# A Minibinder for a Helicase Surface

A tryptophan in a loop was the most distinctive residue of this site on the target, a helicase. Beside it lay an arginine, and nearby ran a helical stretch mixing hydrophobic and charged side chains. The structures and binding outcomes described here were all computed, not measured.

Target sequence: MYIDRNQLFKFLELDLRWPLSVNPGRATGKTFEAINTAYEFAVFKGIQAVYVASGVREMARLEKKYNELQPHVKITTYSMLETYRIGRRFSCIMFDEPSLAIKHGVNGYVSRIARENQCPIIIFGE

Starting binder, 65 residues: DEEKEFEEEVLELALKALDKAEEKGLNVEALKKQIKDFFDGVEDGDVSPEEKKAFKSFLKDFLNQ

Here is the predicted structure of the unmutated complex.
């Protein structure tokens, strides 16, 4: 699915239980757009947003690169998210390439988190 | 799969409709509510196939006004 940059924020504002999937080939610079959109929405809602990196090395790289955003955007991994999200509220969750980390039922995984955390979700890639 | 593709198409149309409503100075908040009610209804199983087609047509008409 194609979607322009302004539409990511509009999607988050709708507060749908339905996750939005963004095609990676159309989202050149997708990590930058994802994290900055999450930051803008976190500030708008006054609630921390989450970006879920595809792995620990990418998480570490992004934490360093976007350190100044950390009170507003939590950068984590799929495995660390399970513990981190217990009892927490998020303005939104951004998933990077969940099929790389979740081998069994990505749709079921995302649906469970959407249901449990009650926030809009955007998926970058598969 | 076909149902998921249809709903993704409707979401894309909905986001475009919000862009147009904002650009034209129309009631964006009313449109947001209509979109949210539709997708909440789909998730709850309260939207028939005929209603899905009608909402898609509504969005297409909105974009073509």
């Amino acid at each position: 699915m194609y979607i322009d940059r302004n539409q990511l924020f509009k999607f988050l504002e709708l507060d749908l239980r339905w996750p939005l999937s963004v095609n990676p080939g159309r989202a050149t610079g997708k990590t930058f757009e994802a994290i900055n959109t999450a930051y803008e929405f976190a500030v708008f809602k006054g609630i921390q947003a989450v970006y879920v990196a595809s792995g620990v090395r990418e998480m570490a790289r992004l934490e360093k690169k976007y350190n100044e955003l950390q009170p507003h955007v939590k950068i984590t991994t799929y495995s660390m998210l399970e513990t981190y999200r217990i009892g927490r509220r998020f303005s939104c969750i951004m998933f990077d390439e969940p099929s790389l980390a979740i081998k069994h039922g990505v749709n079921g995984y995302v649906s469970r988190i959407a249901r449990e955390n009650q926030c809009p979700i955007i998926i970058f890639g598969e | 799969d076909e149902e998921k593709e249809f709903e993704e198409e409707v979401l894309e149309l909905a986001l475009k409709a919000l862009d147009k409503a904002e650009e034209k100075g129309l009631n964006v908040e009313a449109l947001k509510k209509q979109i949210k009610d539709f997708f909440d209804g789909v998730e709850d199983g309260d939207v028939s196939p005929e209603e899905k087609k009608a909402f898609k047509s509504f969005l297409k008409d909105f974009l073509n006004q």

The binder faced the site with helices 1 and 2. Each step made one swap in the parent sequence, meaning the best design so far, and was judged against it.

## Step 1: D19E

In helix 1, binder D19 hydrogen-bonded to target Q7 and formed a salt bridge with K10. The predicted effect of D19E on binding was negative. Glutamate traded those partners for a hydrogen bond to N6, and its extra reach brought it near target D4, whose like charge probably repelled it.

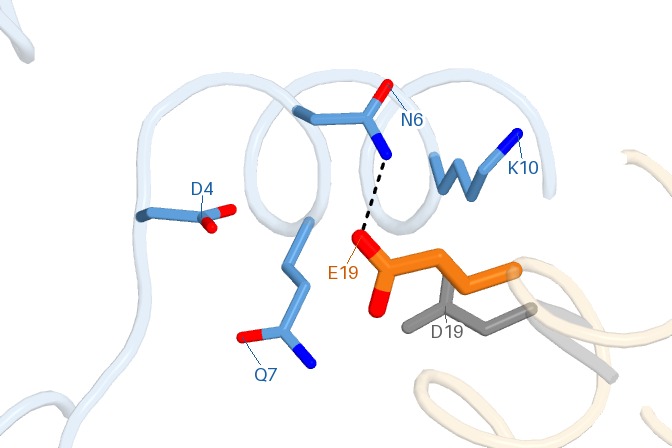
D19E with target D4, N6, Q7 and K10, showing the old side chain in gray, the new one in orange and target residues in blue. The close-ups each come from a single predicted structure, whose polar contacts are dashed; the description keeps to bonds found in a majority of the models.

## Step 2: E43A

Binder E43, in helix 2, only grazed target R17 and W18. The computed binding call for E43A was no change. Alanine rested against R17, suggesting that the acid had contributed little. The parent sequence was kept.

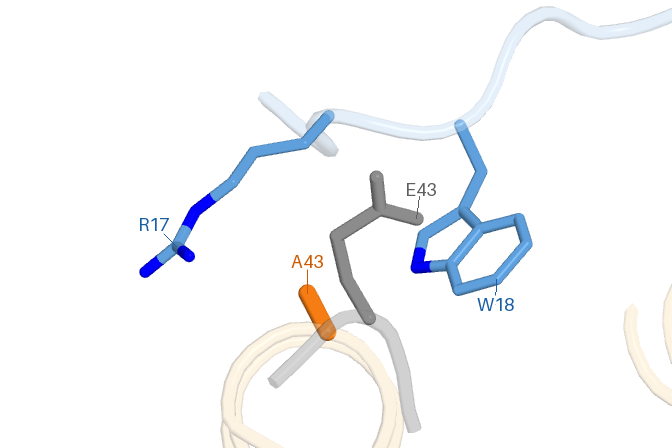
E43A with target R17 and W18.

## Step 3: D40G

Binder D40, in helix 2, held target R17 through a salt bridge and a hydrogen bond involving the backbone. With D40G, predicted binding deteriorated. Glycine made no lasting contact, and binder L15 and K36 also lost interactions. Removing the charge pair was a likely cause, although glycine can also loosen a helix.

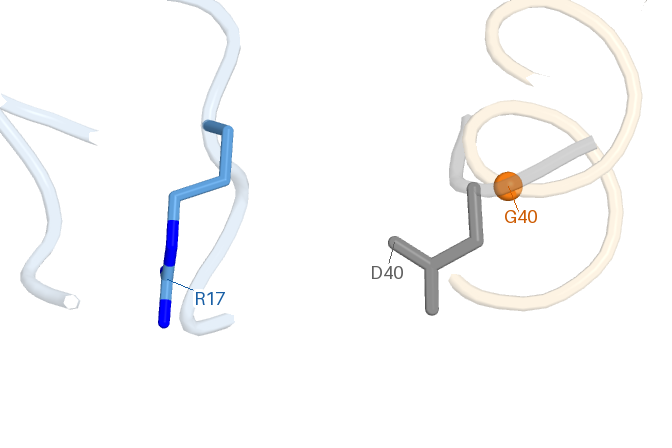
D40G with target R17.

## Step 4: I35L

Binder I35, in helix 2, lay against target L14. The I35L variant was modelled as binding more weakly than the parent sequence. Leucine still reached L14, so the contacts did not explain the loss.

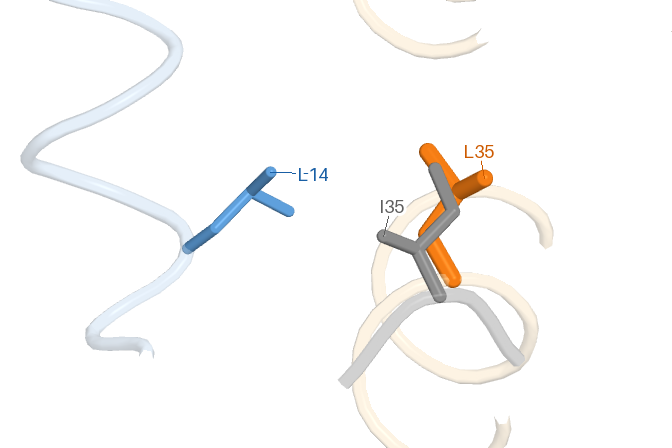
I35L with target L14.

## Step 5: I35V

This swap shortened the same isoleucine opposite target L14. I35V was expected to weaken binding. Valine also kept the contact. With both close relatives faring worse, the fit probably depended on isoleucine's particular size and branching.

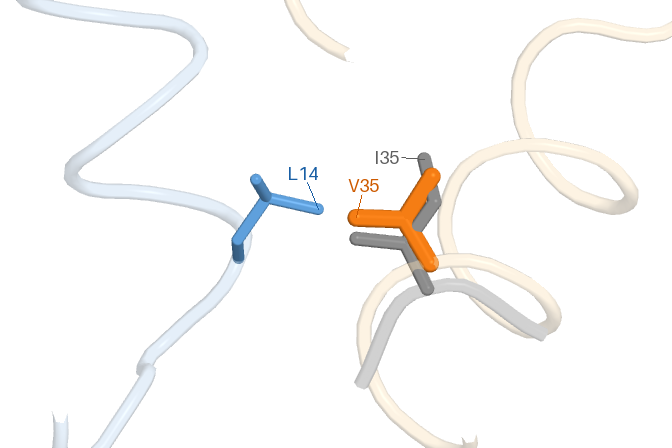
I35V with target L14.

## Step 6: K36F

In helix 2, binder K36 hydrogen-bonded to the backbone of target D15 and leaned on L16. The predicted effect of K36F was strongly negative. The ring only brushed L14, D15 and L16, and binder D40 lost its salt bridge to R17. A rigid, uncharged group apparently could not replace a flexible, positive one beside this loop.

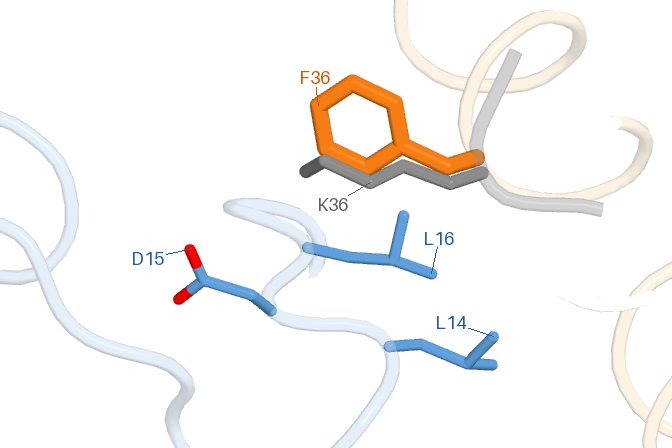
K36F with target L14, D15 and L16.

## Step 7: L15R

Binder L15, in helix 1, nestled among target I3, Q7, K10 and F11. The computed call for L15R was a large loss. The binder could no longer be placed reliably on the target, probably because a charge had entered a largely nonpolar contact.

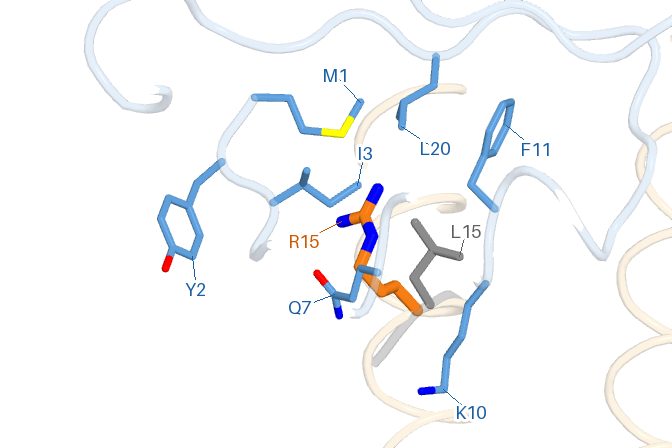
L15R laid onto the earlier design's pose, with target residues including I3, Q7, K10 and F11.

## Step 8: K36E

This swap reversed the charge of binder K36, the lysine beside target D15 and L16. Predicted binding fell far below that of the parent sequence, and no trustworthy arrangement of the complex emerged. Glutamate could not donate the lysine's hydrogen bond, and target E13 and D15 may have repelled it.

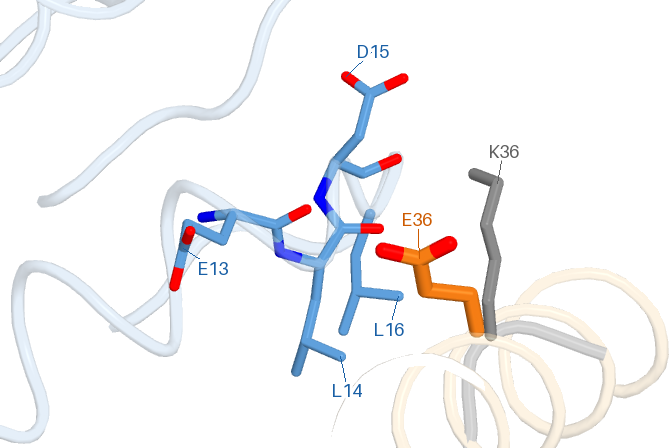
K36E laid onto the earlier design's pose, with target E13, L14, D15 and L16.

## Step 9: L15E

Here an acid replaced binder L15 among target I3, Q7, K10 and F11. The modelled binding of L15E was far weaker than that of the parent sequence, again with no dependable placement. Both charges had fared badly, pointing to the cost of burying a charged group there.

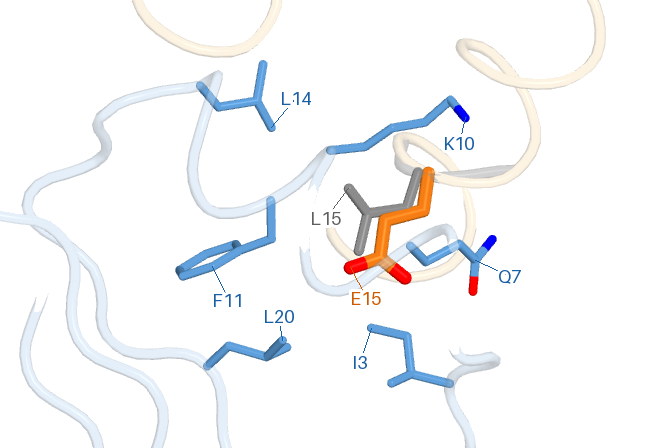
L15E laid onto the earlier design's pose, with target residues including I3, Q7, K10 and F11.

## Step 10: K32G

Binder K32, in helix 2, paired its charge with target E13 and laid its chain against L14. K32G was expected to weaken binding greatly. Glycine scarcely reached L14, and binder L15 and D19 lost contacts too. Lysine had probably served as both salt bridge and hydrophobic cover, although added helix flexibility may have contributed.

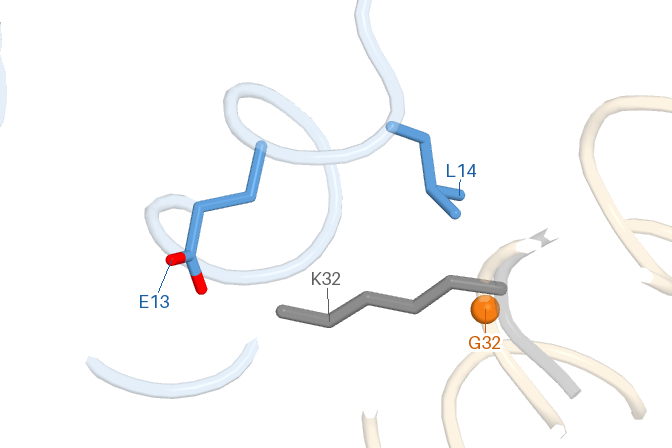
K32G with target E13 and L14.

## Step 11: D19Q

This swap removed the charge from binder D19, the partner of target Q7 and K10. Its predicted effect on binding was negative. Glutamine only skimmed N6, Q7 and K10, while binder L15 slipped from I3 and Q7. Taken with D19E, this suggested that the position needed aspartate's short reach, not simply a polar or acidic group.

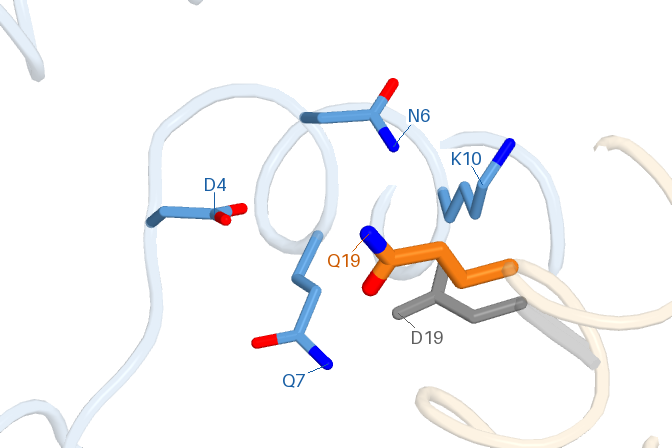
D19Q with target D4, N6, Q7 and K10.

## Step 12: D44E

Binder D44, in helix 2, formed another salt bridge with target R17. The computed call for D44E was a loss. Glutamate found no stable partner, and contacts shifted around binder L15, D19 and K36. The longer chain probably positioned the same charge less well.

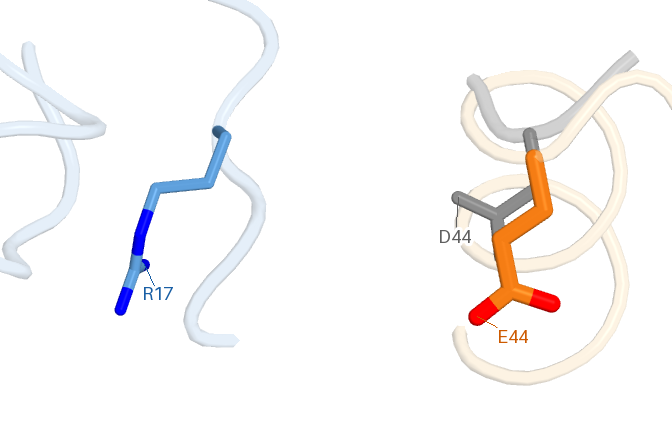
D44E with target R17.

## Step 13: K4R

Binder K4, early in helix 1, made only glancing contact with target N107. With K4R, predicted binding improved, and the variant became the parent sequence. Arginine lay against target W18 and hydrogen-bonded to the backbone of P19. Its flat guanidinium group, suited both to aromatic surfaces and to donating hydrogen bonds, probably explained the gain.

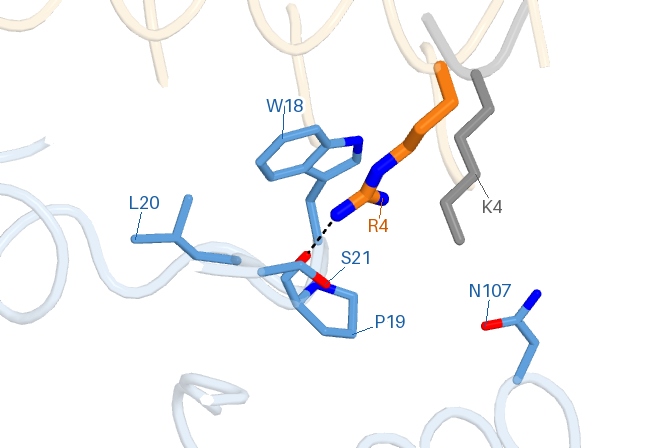
K4R with target W18, P19, L20, S21 and N107.

## Step 14: F39M

In the new parent sequence, binder F39 of helix 2 sat against target L16 and W18. F39M was modelled as binding far more weakly. Methionine touched both residues, but binder R4 lost W18 and P19, and E7 lost its hydrogen bond to W18. The phenyl ring may have held the tryptophan where helix 1 could engage it.

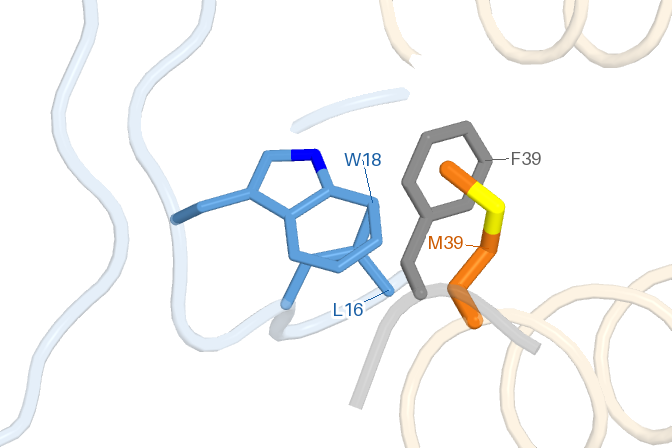
F39M with target L16 and W18.

## Step 15: K36R

Arginine next replaced binder K36, which bonded to the target's D15 backbone and touched L16. K36R was expected to leave binding about as it was, so the parent sequence stood. Arginine kept the L16 contact without the hydrogen bond. Set beside K36F and K36E, this implied that a long, positive side chain mattered more than that particular bond.

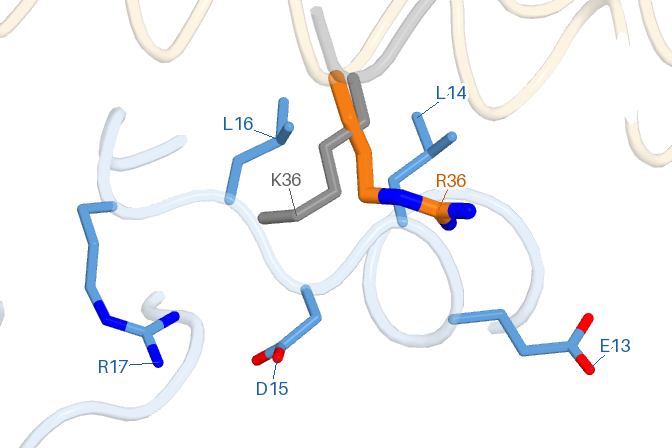
K36R with target E13, L14, D15, L16 and R17.

## Step 16: L11M

Binder L11, in helix 1, touched target M1, F11, W18 and L20. The predicted effect of L11M was positive, and it joined K4R in the parent sequence. Methionine retained only F11 and W18, so the gain did not come from additional partners. Its unbranched, flexible chain may have fitted the two aromatic rings better.

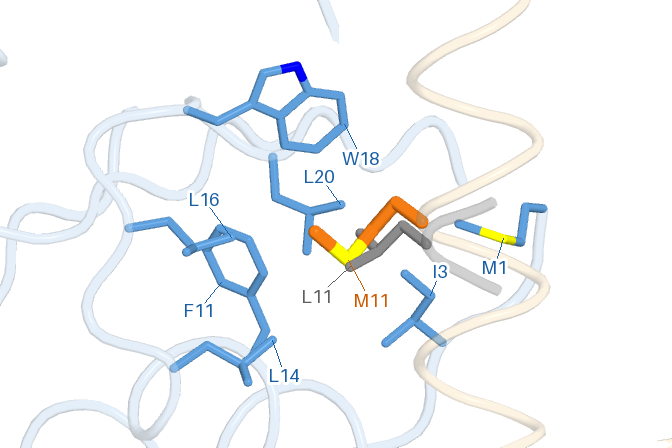
L11M with target residues including M1, F11, W18 and L20.

## Step 17: F39D

This swap put a small acid in place of binder F39, against target L16 and W18. The computed call for F39D was a large loss. Aspartate touched L16, R17 and W18 and hydrogen-bonded to the backbone of the last two, but binder R4 lost W18 and P19, and E8 lost W18. As with F39M, removing the ring seemed to disturb the arrangement around the tryptophan, and the new bonds did not compensate.

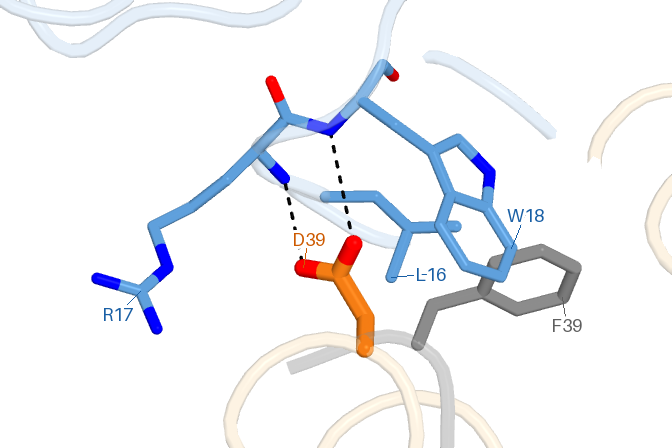
F39D with target L16, R17 and W18.

## The final design: K4R/L11M

The best design carried K4R/L11M. It was predicted to bind far better than the starting binder, with a confidently modelled interface.

Final sequence: DEEREFEEEVMELALKALDKAEEKGLNVEALKKQIKDFFDGVEDGDVSPEEKKAFKSFLKDFLNQ

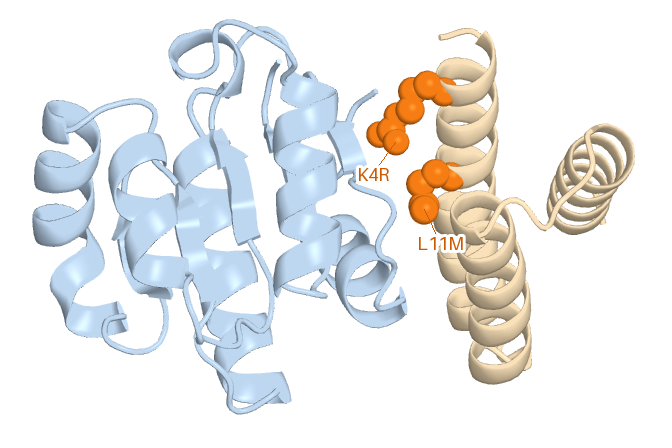
The final complex, with the target pale blue, the binder pale orange and the side chains changed by K4R/L11M as orange spheres.

## What this target wants from a binder

The predictions favored surrounding target W18 with arginine at binder position 4, methionine at 11 and phenylalanine at 39, with E7, E8 and E43 also touching it. Along the target's helical stretch, they favored leucine at binder position 15 against F11 and its neighbors, and isoleucine at 35 against L14.

Around these contacts, the models preferred aspartate at binder position 19 for target Q7 and K10, lysine at 32 for E13, and lysine or arginine at 36 beside the D15 loop. Binder E22 also paired with K10 but was never varied. Aspartates at 40 and 44 were favored in the starting binder, although their salt bridges to R17 were not among the final contacts. Position 43 tolerated alanine in that same background.

The swaps to avoid, by these predictions, were a charge at binder position 15, loss of the ring at 39, loss of the positive charge at 36, and glycine at 32 or 40. Even conservative swaps at 19, 35 and 44 were disfavored, suggesting that length and shape mattered alongside chemical class.